User: I want to learn what makes a small protein bind one particular target better, by going through mutations one at a time. The target is a Peptidase S26 domain-containing protein from Thripinae.
Target sequence: MKSRLRSYCGTLAKVVGFGCTVRVFNDYFYFLVKLEGQSMEPTFHTGDFVIGERYPRNVSYGNILVARSPSDPNEYVVKRLAGLPGDVKHFGFLSLSKIPEGHMWLEGDNASVSKDSRVYGPVPQGLIVGRILYKVWPLSDVGAV
Starting binder, 63 residues: DDDDDLAVYLLVQAIKVIILQKKFEPDADPEEIALIVLGVLKIFEEEYKRNPKPPIRAKNPNQ

Computed backbone of the complex, before any changes:
């Protein structure tokens, strides 16, 4: 009786400790994203949940980023990184631009519906919220992205 | 729907606890891991009910 009770008290202390640690990580380093819309099909569909990390250190071509929308900073968008500073992209008819320092070129995987840098040009890096690491829902589709 | 939001929230917390526990207690047996995960999930479920934290919703603007 007493040894089992002492074991349960130790387990409860671990529950509190691990719970508090996860709570801090949730507030500062990782976030859950629910996707709506079709701009990242077939990679993501409406209703998918993904985990992103804040403050990605080494973004590279093909990474999927969460950003505040350039058109409405109260909205978030999810797009794929397709261009870094120094790259040359066509923006507008006969307009050719080198992506400026502090900017990124973002594209949705579903070009037919995505409104992204092909429409509004390079995105300031200050609008980037984080990088998507994993799809976590639906369970049939769990994995790294 | 809102039921999926809570379920996914709790699933994510469970995964994080397991990863953290394996890092700090690599020799913990499966029964202890399960008890800790269930306890943490209960705490997060009760917190979610008092203060729901919906996920960031990412939309395709002007769809």
């Amino acid at each position: 009786m007493k040894s089992r009770l002492r074991s349960y008290c130790g387990t409860l202390a671990k529950v509190v400790g691990f719970g508090c640690t996860v709570r801090v990580f949730n507030d500062y380093f990782y976030f859950l994203v629910k996707l709506e819309g079709q701009s990242m099909e077939p990679t993501f569909h409406t209703g998918d949940f993904v985990i992103g990390e804040r403050y990605p250190r080494n973004v590279s071509y093909g990474n999927i980023l969460v950003a505040r929308s350039p058109s409405d900073p109260n909205e978030y968008v999810v797009k794929r990184l397709a261009g870094l500073p120094g790259d040359v992209k066509h923006f507008g008819f006969l307009s050719l631009s080198k992506i400026p320092e502090g900017h990124m070129w973002l594209e949705g995987d579903n070009a037919s519906v995505s409104k992204d840098s092909r429409v509004y040009g390079p995105v300031p890096q200050g609008l980037i919220v984080g990088r998507i690491l994993y799809k976590v829902w639906p369970l049939s589709d769990v994995g790294a992205v | 729907d809102d039921d999926d939001d809570l379920a996914v929230y709790l699933l994510v917390q469970a995964i994080k606890v397991i990863i953290l526990q394996k890092k700090f207690e690599p020799d913990a047996d499966p029964e202890e891991i399960a008890l800790i995960v269930l306890g943490v999930l209960k705490i997060f479920e009760e917190e979610y009910k008092r203060n729901p934290k919906p996920p960031i919703r990412a939309k395709n603007p002007n769809q």
How does the starting design sit on the target?

Expert: Its placement is not predicted with any confidence, so no contact between the two proteins can be named yet. The binder itself has two helices, joined by a loop and followed by a tail. Its first helix is rich in greasy residues and starts with a run of aspartates, while the second carries several glutamates. The binding effects discussed here, like the structures, are computed from models; none is measured. Each trial is compared with the template, meaning the best design so far, and a mutation is carried forward only if it is predicted to do better.

User: Trial 1 is in helix 1 of the binder, where Leu6 has no target contact that can be assigned. Assess whether leucine 6 to phenylalanine damages binding to the target.

Expert: It doesn't; predicted binding is stable, and the template stays as it is. Phe6 has no dependable contact either. The swap trades one greasy side chain for a larger, aromatic one, but without a trustworthy placement the model gives no reason for the result.

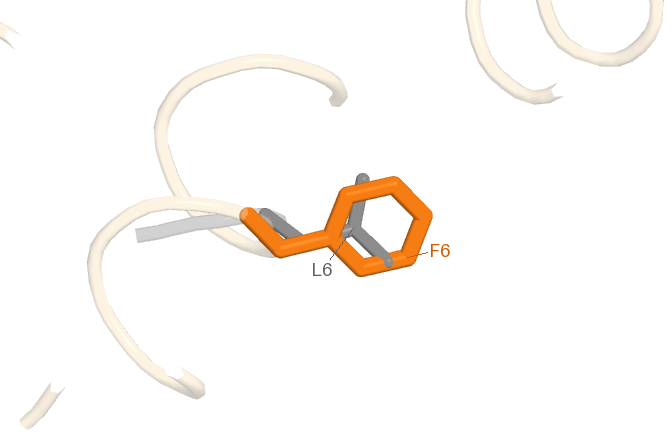
Close-up of leucine 6 to phenylalanine, with the old side chain gray and the new one orange; target residues would be blue, but none is close enough to be drawn. Each close-up shows one of several predicted models, with close polar atoms joined by dashes; the text follows the consensus of the predictions, so the two can differ.

User: Trial 2 moves to helix 2, to binder residue Phe44, whose partners are equally unclear. Is phenylalanine 44 to isoleucine harmful or helpful?

Expert: Neither, apparently: predicted binding is about the same, and Phe44 stays in the template. Isoleucine keeps the position greasy but gives up the aromatic ring. With the binder still not reliably placed, whether the ring matters here remains open.

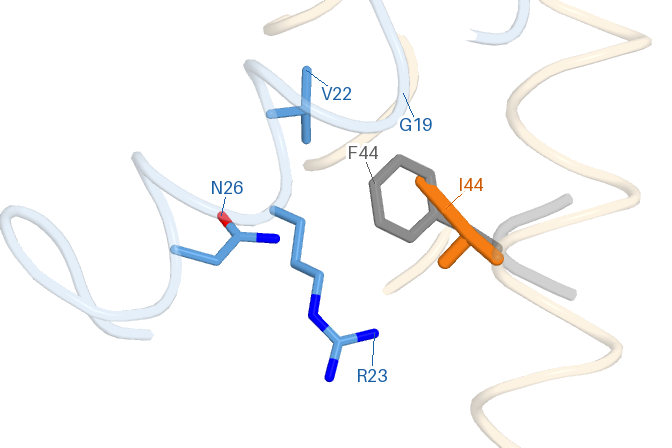
Close-up of phenylalanine 44 to isoleucine, with target residues Gly19, Val22, Arg23 and Asn26 drawn.

User: Trial 3 is also in helix 2, at Glu47, an acidic residue with no contact we can trust. Tell me whether glutamate 47 to tryptophan affects how the binder binds the target.

Expert: It doesn't appear to; the two designs are predicted to bind about equally, so the template keeps Glu47. A negative charge has given way to a large aromatic ring, yet Trp47 gains no contact that can be relied on, and the cause of the tie can't be read from the model.

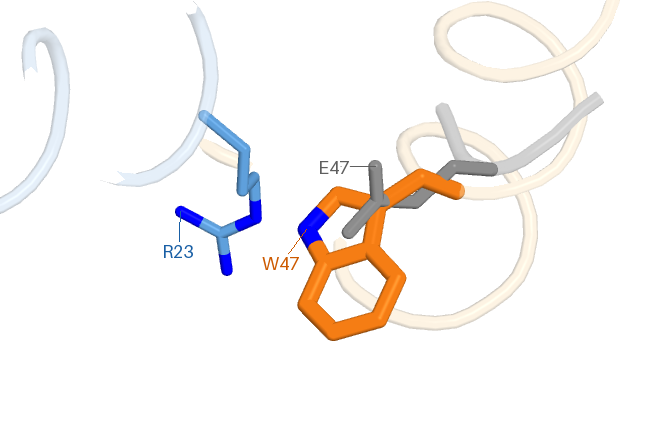
Close-up of glutamate 47 to tryptophan, with target residue Arg23 drawn.

User: Trial 4 stays at Glu47 but keeps the charge. I'm thinking about glutamate 47 to aspartate for the binder. Worth it?

Expert: Not for binding; no change is predicted, and the template stands. Aspartate has the same negative charge on a shorter side chain. Its contacts are as uncertain as glutamate's, so this trial can't show whether reach matters.

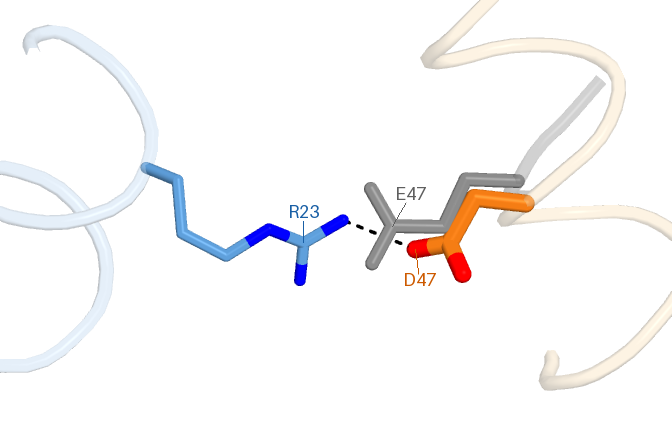
Close-up of glutamate 47 to aspartate, with target residue Arg23 drawn.

User: Trial 5 removes the charge at the same place. Claim: the glutamate 47 to leucine variant and the template bind the target about equally. True or false?

Expert: True, about equally, as far as the prediction goes, and Glu47 remains. Leu47 is uncharged and greasy, but it too has no assignable partner. Three very different side chains at 47 now give the same answer, which may say more about the uncertain placement than about the position.

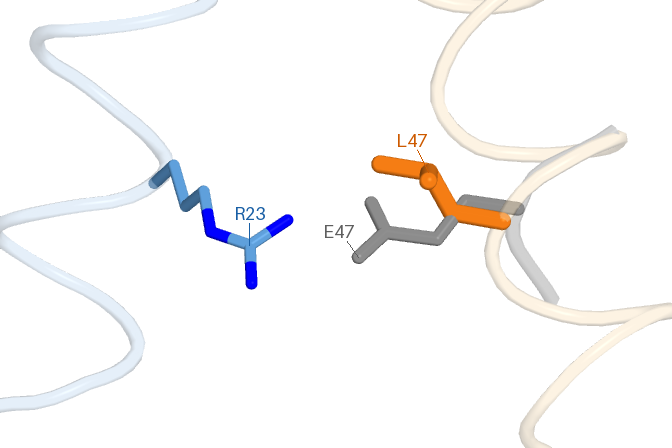
Close-up of glutamate 47 to leucine, with target residue Arg23 drawn.

User: Trial 6 goes to the loop after helix 2, where Pro55 has no established contact. Assess whether proline 55 to phenylalanine damages binding to the target.

Expert: It doesn't; binding is predicted to improve by a large margin, and Phe55 joins the template. The new side chain rests against Leu32, Lys34 and Phe49 of the target. The likely reason is that a large aromatic ring offers much more greasy surface to Leu32 and Phe49 than proline can. The binder's contacts can now be read from the model.

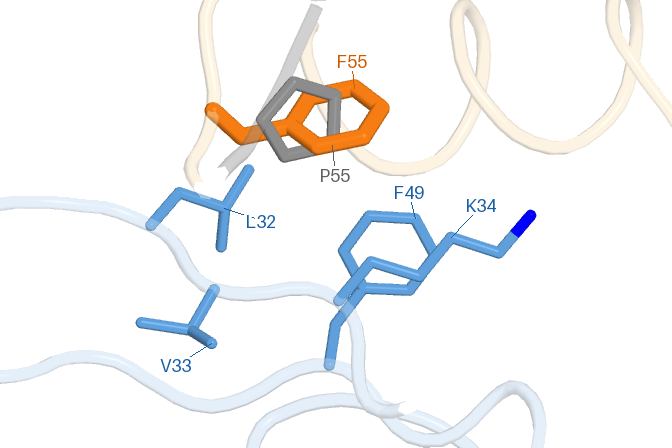
Close-up of proline 55 to phenylalanine, with target residues Leu32, Val33, Lys34 and Phe49 drawn.

User: Trial 7 returns to helix 1. In the new template, the binder's Lys16 lies along the target's Val22 and hydrogen-bonds to Asn26. Is lysine 16 to phenylalanine harmful or helpful?

Expert: Helpful, apparently: binding is predicted to improve, and Phe16 is carried forward. The hydrogen bond to Asn26 goes, but Phe16 keeps Val22 and adds Tyr30. Elsewhere, the binder's Tyr9 now meets Leu32 and its Leu20 meets Phe25. An aromatic side chain probably suits these greasy and aromatic neighbors better than a charged one.

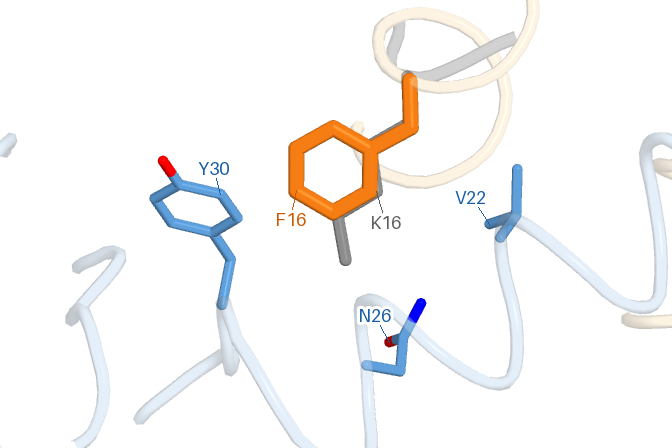
Close-up of lysine 16 to phenylalanine, with target residues Val22, Asn26 and Tyr30 drawn.

User: Trial 8 is a small trim in helix 1, where binder Leu11 only grazes the target's Leu139. Tell me whether leucine 11 to valine affects how the binder binds the target.

Expert: It doesn't appear to; predicted binding is about the same, and Leu11 stays. Val11 makes no steady contact with the target. Since leucine had so little contact to begin with, there was probably little to lose.

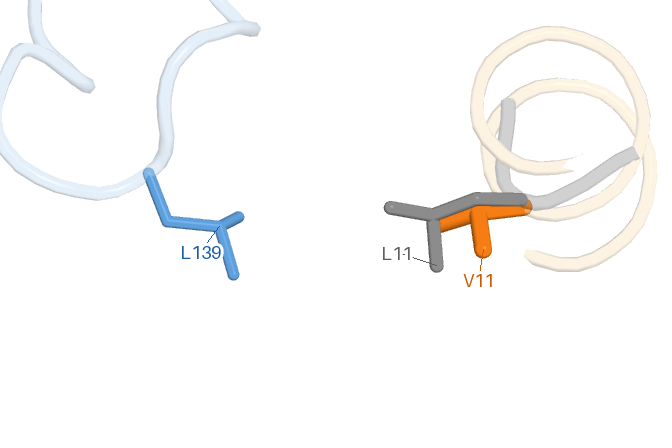
Close-up of leucine 11 to valine, with target residue Leu139 drawn.

User: Trial 9 puts a charge further along helix 1. Binder Leu20 sits against Phe18, Thr21 and Phe25 of the target. I'm thinking about leucine 20 to glutamate. Worth it?

Expert: Not for binding; no change is predicted, so the template keeps Leu20. Glu20 still lies against the same three residues. Around it, Gln13 gains Val22 and Phe16 gains Phe25, while Glu25 loses Phe18 and Arg57 loses Glu36. A charge beside two phenylalanines might be expected to cost something, and the contacts don't settle why it doesn't.

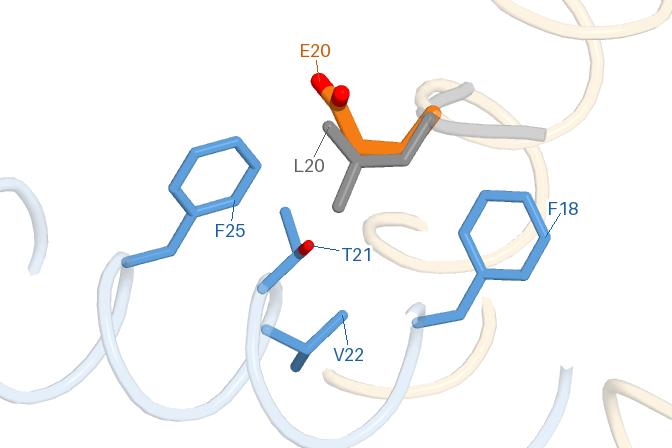
Close-up of leucine 20 to glutamate, with target residues Phe18, Thr21, Val22 and Phe25 drawn.

User: Trial 10 goes back to Phe44 in helix 2, which can now be seen touching the target's Val22 and Arg23. Claim: the phenylalanine 44 to aspartate variant and the template bind the target about equally. True or false?

Expert: False; the variant is predicted to bind worse, and Phe44 stays. Asp44 keeps no steady contact with the target. Other binder contacts go too: Tyr9 with Leu32, Val40 with Phe18 and Arg57 with Glu36. A short, charged side chain probably can't replace the greasy surface that phenylalanine lays against Val22.

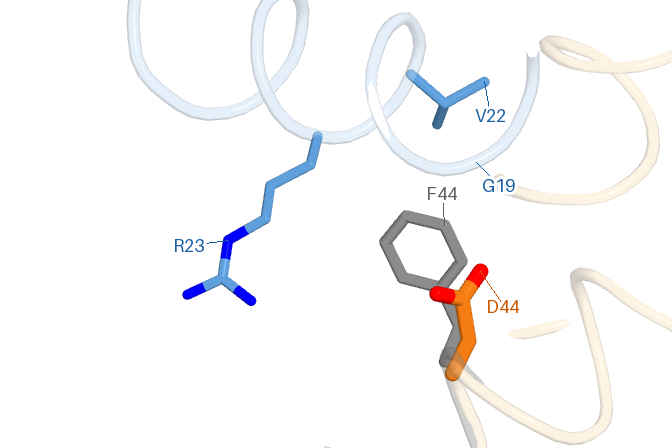
Close-up of phenylalanine 44 to aspartate, with target residues Gly19, Val22 and Arg23 drawn.

User: Trial 11 is near the start of helix 1, where binder Val8 rests on the target's Phe49 and Trp137. Assess whether valine 8 to threonine damages binding to the target.

Expert: It does; binding is predicted to suffer, and the template keeps Val8. Thr8 touches the same two aromatic residues, so the list of contacts alone doesn't explain the drop. Threonine is close to valine in size but carries a hydroxyl group, and that polarity is probably unwelcome between two aromatic rings.

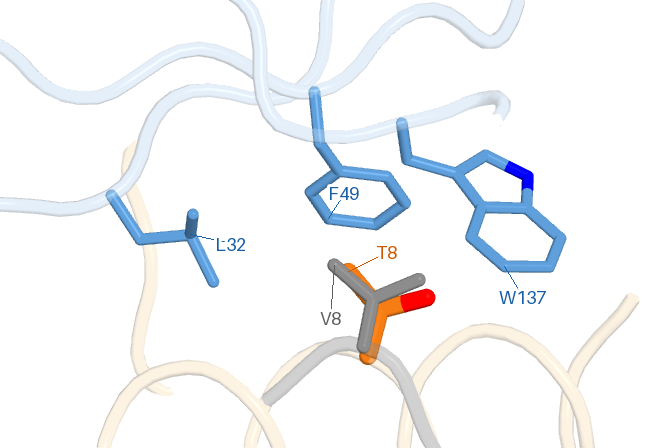
Close-up of valine 8 to threonine, with target residues Leu32, Phe49 and Trp137 drawn.

User: Trial 12 is back at Leu20, still against Phe18, Thr21 and Phe25 of the target. Is leucine 20 to isoleucine harmful or helpful?

Expert: Neither, apparently; the prediction is about equal, and Leu20 remains. Ile20 keeps all three contacts and adds Val22. The two side chains are equally greasy and the same size, which probably explains the tie.

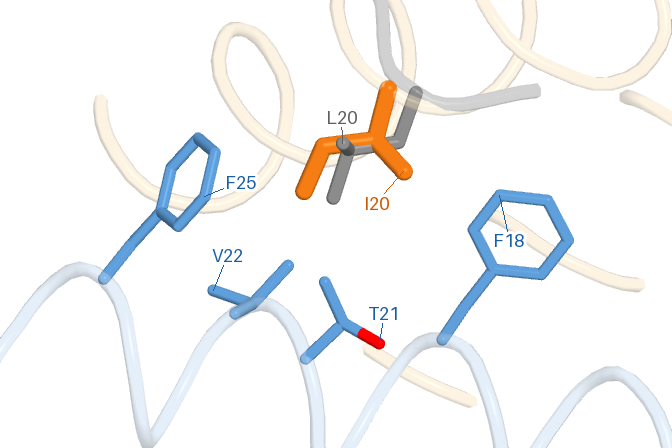
Close-up of leucine 20 to isoleucine, with target residues Phe18, Thr21, Val22 and Phe25 drawn.

User: Trial 13 revisits Val8, beside the target's Phe49 and Trp137, with a smaller side chain. Tell me whether valine 8 to alanine affects how the binder binds the target.

Expert: It seems to: binding is predicted to improve, and Ala8 enters the template. Ala8 still touches Phe49 and Trp137. Nearby, the binder's Asp4 and Ala7 now reach Trp137 as well, and Gln13 reaches Val22. A smaller side chain that stays nonpolar may let the helix settle closer to the target.

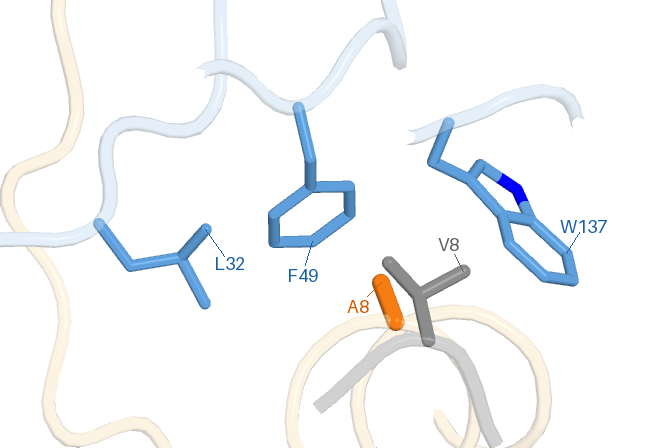
Close-up of valine 8 to alanine, with target residues Leu32, Phe49 and Trp137 drawn.

User: Trial 14 is in the loop between the helices. Binder Glu25 touches the target's Lys14 and Phe18, and forms a salt bridge with Lys14. I'm thinking about glutamate 25 to methionine. Worth it?

Expert: Not for binding; no change is expected from the model, and Glu25 stays. Met25 still lies against Lys14 and Phe18, but the salt bridge is gone. Methionine's long, greasy side chain probably makes up for the lost charge pairing.

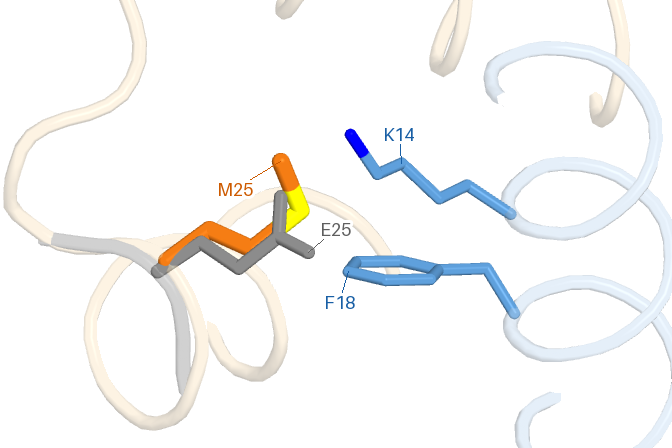
Close-up of glutamate 25 to methionine, with target residues Lys14 and Phe18 drawn.

User: Trial 15 tests Leu20 once more, with its contacts to Phe18, Thr21 and Phe25 in place. Claim: the leucine 20 to proline variant and the template bind the target about equally. True or false?

Expert: False; the variant is predicted to bind far worse, so Leu20 stays. Pro20 keeps only a faint touch on Phe18. Phe16 loses Phe25, and Glu25 loses Lys14 along with its salt bridge. Proline fits poorly inside a helix, so the likely harm is to the helix's shape, which would fit the losses on either side.

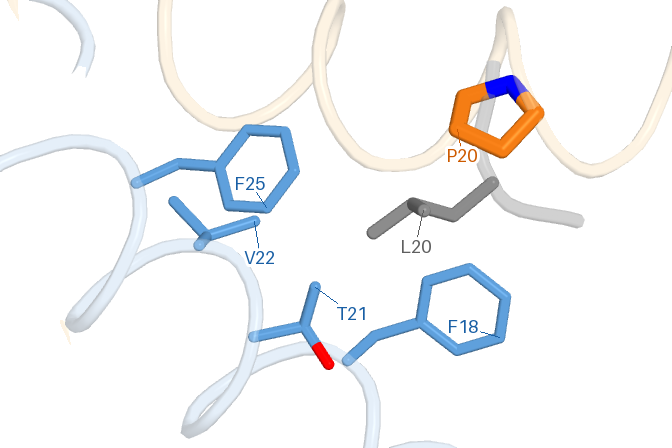
Close-up of leucine 20 to proline, with target residues Phe18, Thr21, Val22 and Phe25 drawn.

User: Trial 16 makes two mutations together. In helix 1, binder Gln21 touches the target's Phe18; in the tail, Lys59 lies against Glu36, and its backbone hydrogen-bonds with that of Tyr76. Assess whether glutamine 21 to isoleucine with lysine 59 to asparagine damages binding to the target.

Expert: It doesn't; binding is predicted to improve, and both mutations are carried forward. Ile21 still meets Phe18. Asn59 leaves Glu36 but sits against Val77 and Val78, and its side chain hydrogen-bonds to Ser39 and to the backbone of Val78. Its own backbone pairs with Gly37 as well as Tyr76. Nearby, Val17 gains Val22, Phe24 gains Phe18 and Ala58 gains Tyr76, while Ile36 loses Val15 and Asn60 loses a backbone hydrogen bond with Glu36. A greasier residue at 21 and the new hydrogen bonds at 59 are both plausible contributors, but the pair was never split, so neither can be given the credit.

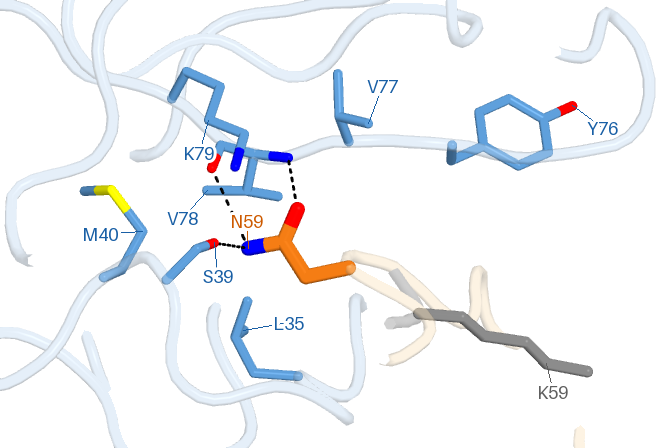
Close-up of lysine 59 to asparagine, with target residues including Ser39, Tyr76, Val77 and Val78 drawn.

User: Trial 17 enlarges position 8 again, where the template's Ala8 touches the target's Phe49 and Trp137. Is alanine 8 to isoleucine harmful or helpful?

Expert: Harmful, apparently: binding is predicted to weaken, and Ala8 stays. Ile8 touches the same two residues, but Asp4 and Ala7 lose Trp137, and Val12 loses Val136. Phe16 does gain Ile51 and Ile56 gains Val66, while Lys53 comes close to Lys34, which has the same charge. The added bulk probably crowds this part of the helix.

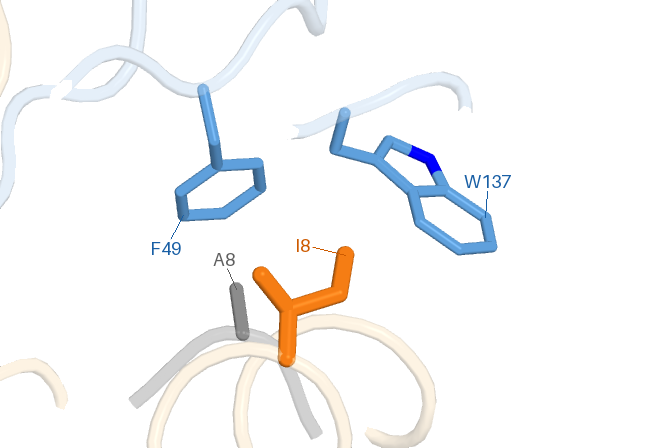
Close-up of alanine 8 to isoleucine, with target residues Phe49 and Trp137 drawn.

User: That is the last trial. Which design comes out best, and what does this target want from a binder?

Expert: The best is the template from trial 16, which carries Ala8, Phe16, Ile21, Phe55 and Asn59. It is predicted to bind far better than the starting design, and its placement is now confident.
Final design: DDDDDLAAYLLVQAIFVIILIKKFEPDADPEEIALIVLGVLKIFEEEYKRNPKPFIRANNPNQ

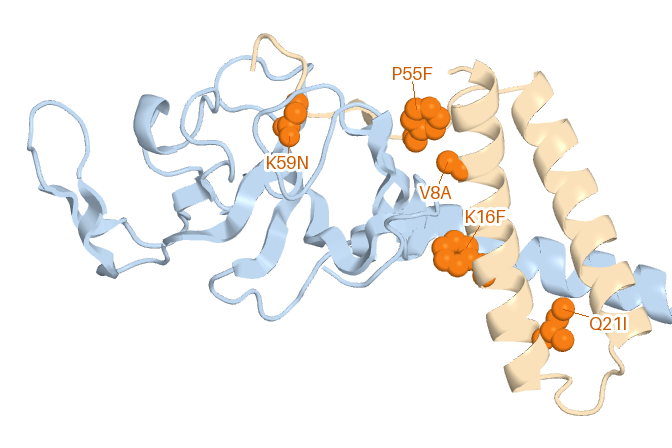
The whole final complex, with the target pale blue, the binder pale orange, and the side chains that differ from the start shown as orange spheres.

The predictions favor a greasy first helix against the target's Phe18, Val22, Phe25 and Tyr30. Phe16 is the clearest gain there. Position 20 accepts leucine, isoleucine or even glutamate, but not proline, so an intact helix seems to matter more than the exact side chain. Position 8, beside Phe49 and Trp137, wants something small and nonpolar: alanine is favored over valine, while threonine and isoleucine each do worse than the template they are tried in.

In helix 2, Phe44 should stay greasy, since aspartate is predicted to hurt; isoleucine was tried only before the placement was clear. After that helix, a large aromatic at 55 covers Leu32, Lys34 and Phe49, and brings the largest single gain. The tail then runs along the target's strand, with the backbones of Ile56 and Ala58 hydrogen-bonding to it. Asn59 adds further hydrogen bonds, though its value is not separated from that of Ile21.

Acidic residues can pair with the target's lysines and arginine, as Asp5 does with Lys34, Glu32 with Lys14 and Glu47 with Arg23. Such pairing isn't always essential: methionine replaces Glu25 at no predicted cost, and the trials at 47 came too early to judge. What to avoid, on these predictions, is proline within the first helix at 20, a short charged residue at 44, and polarity or extra bulk at 8.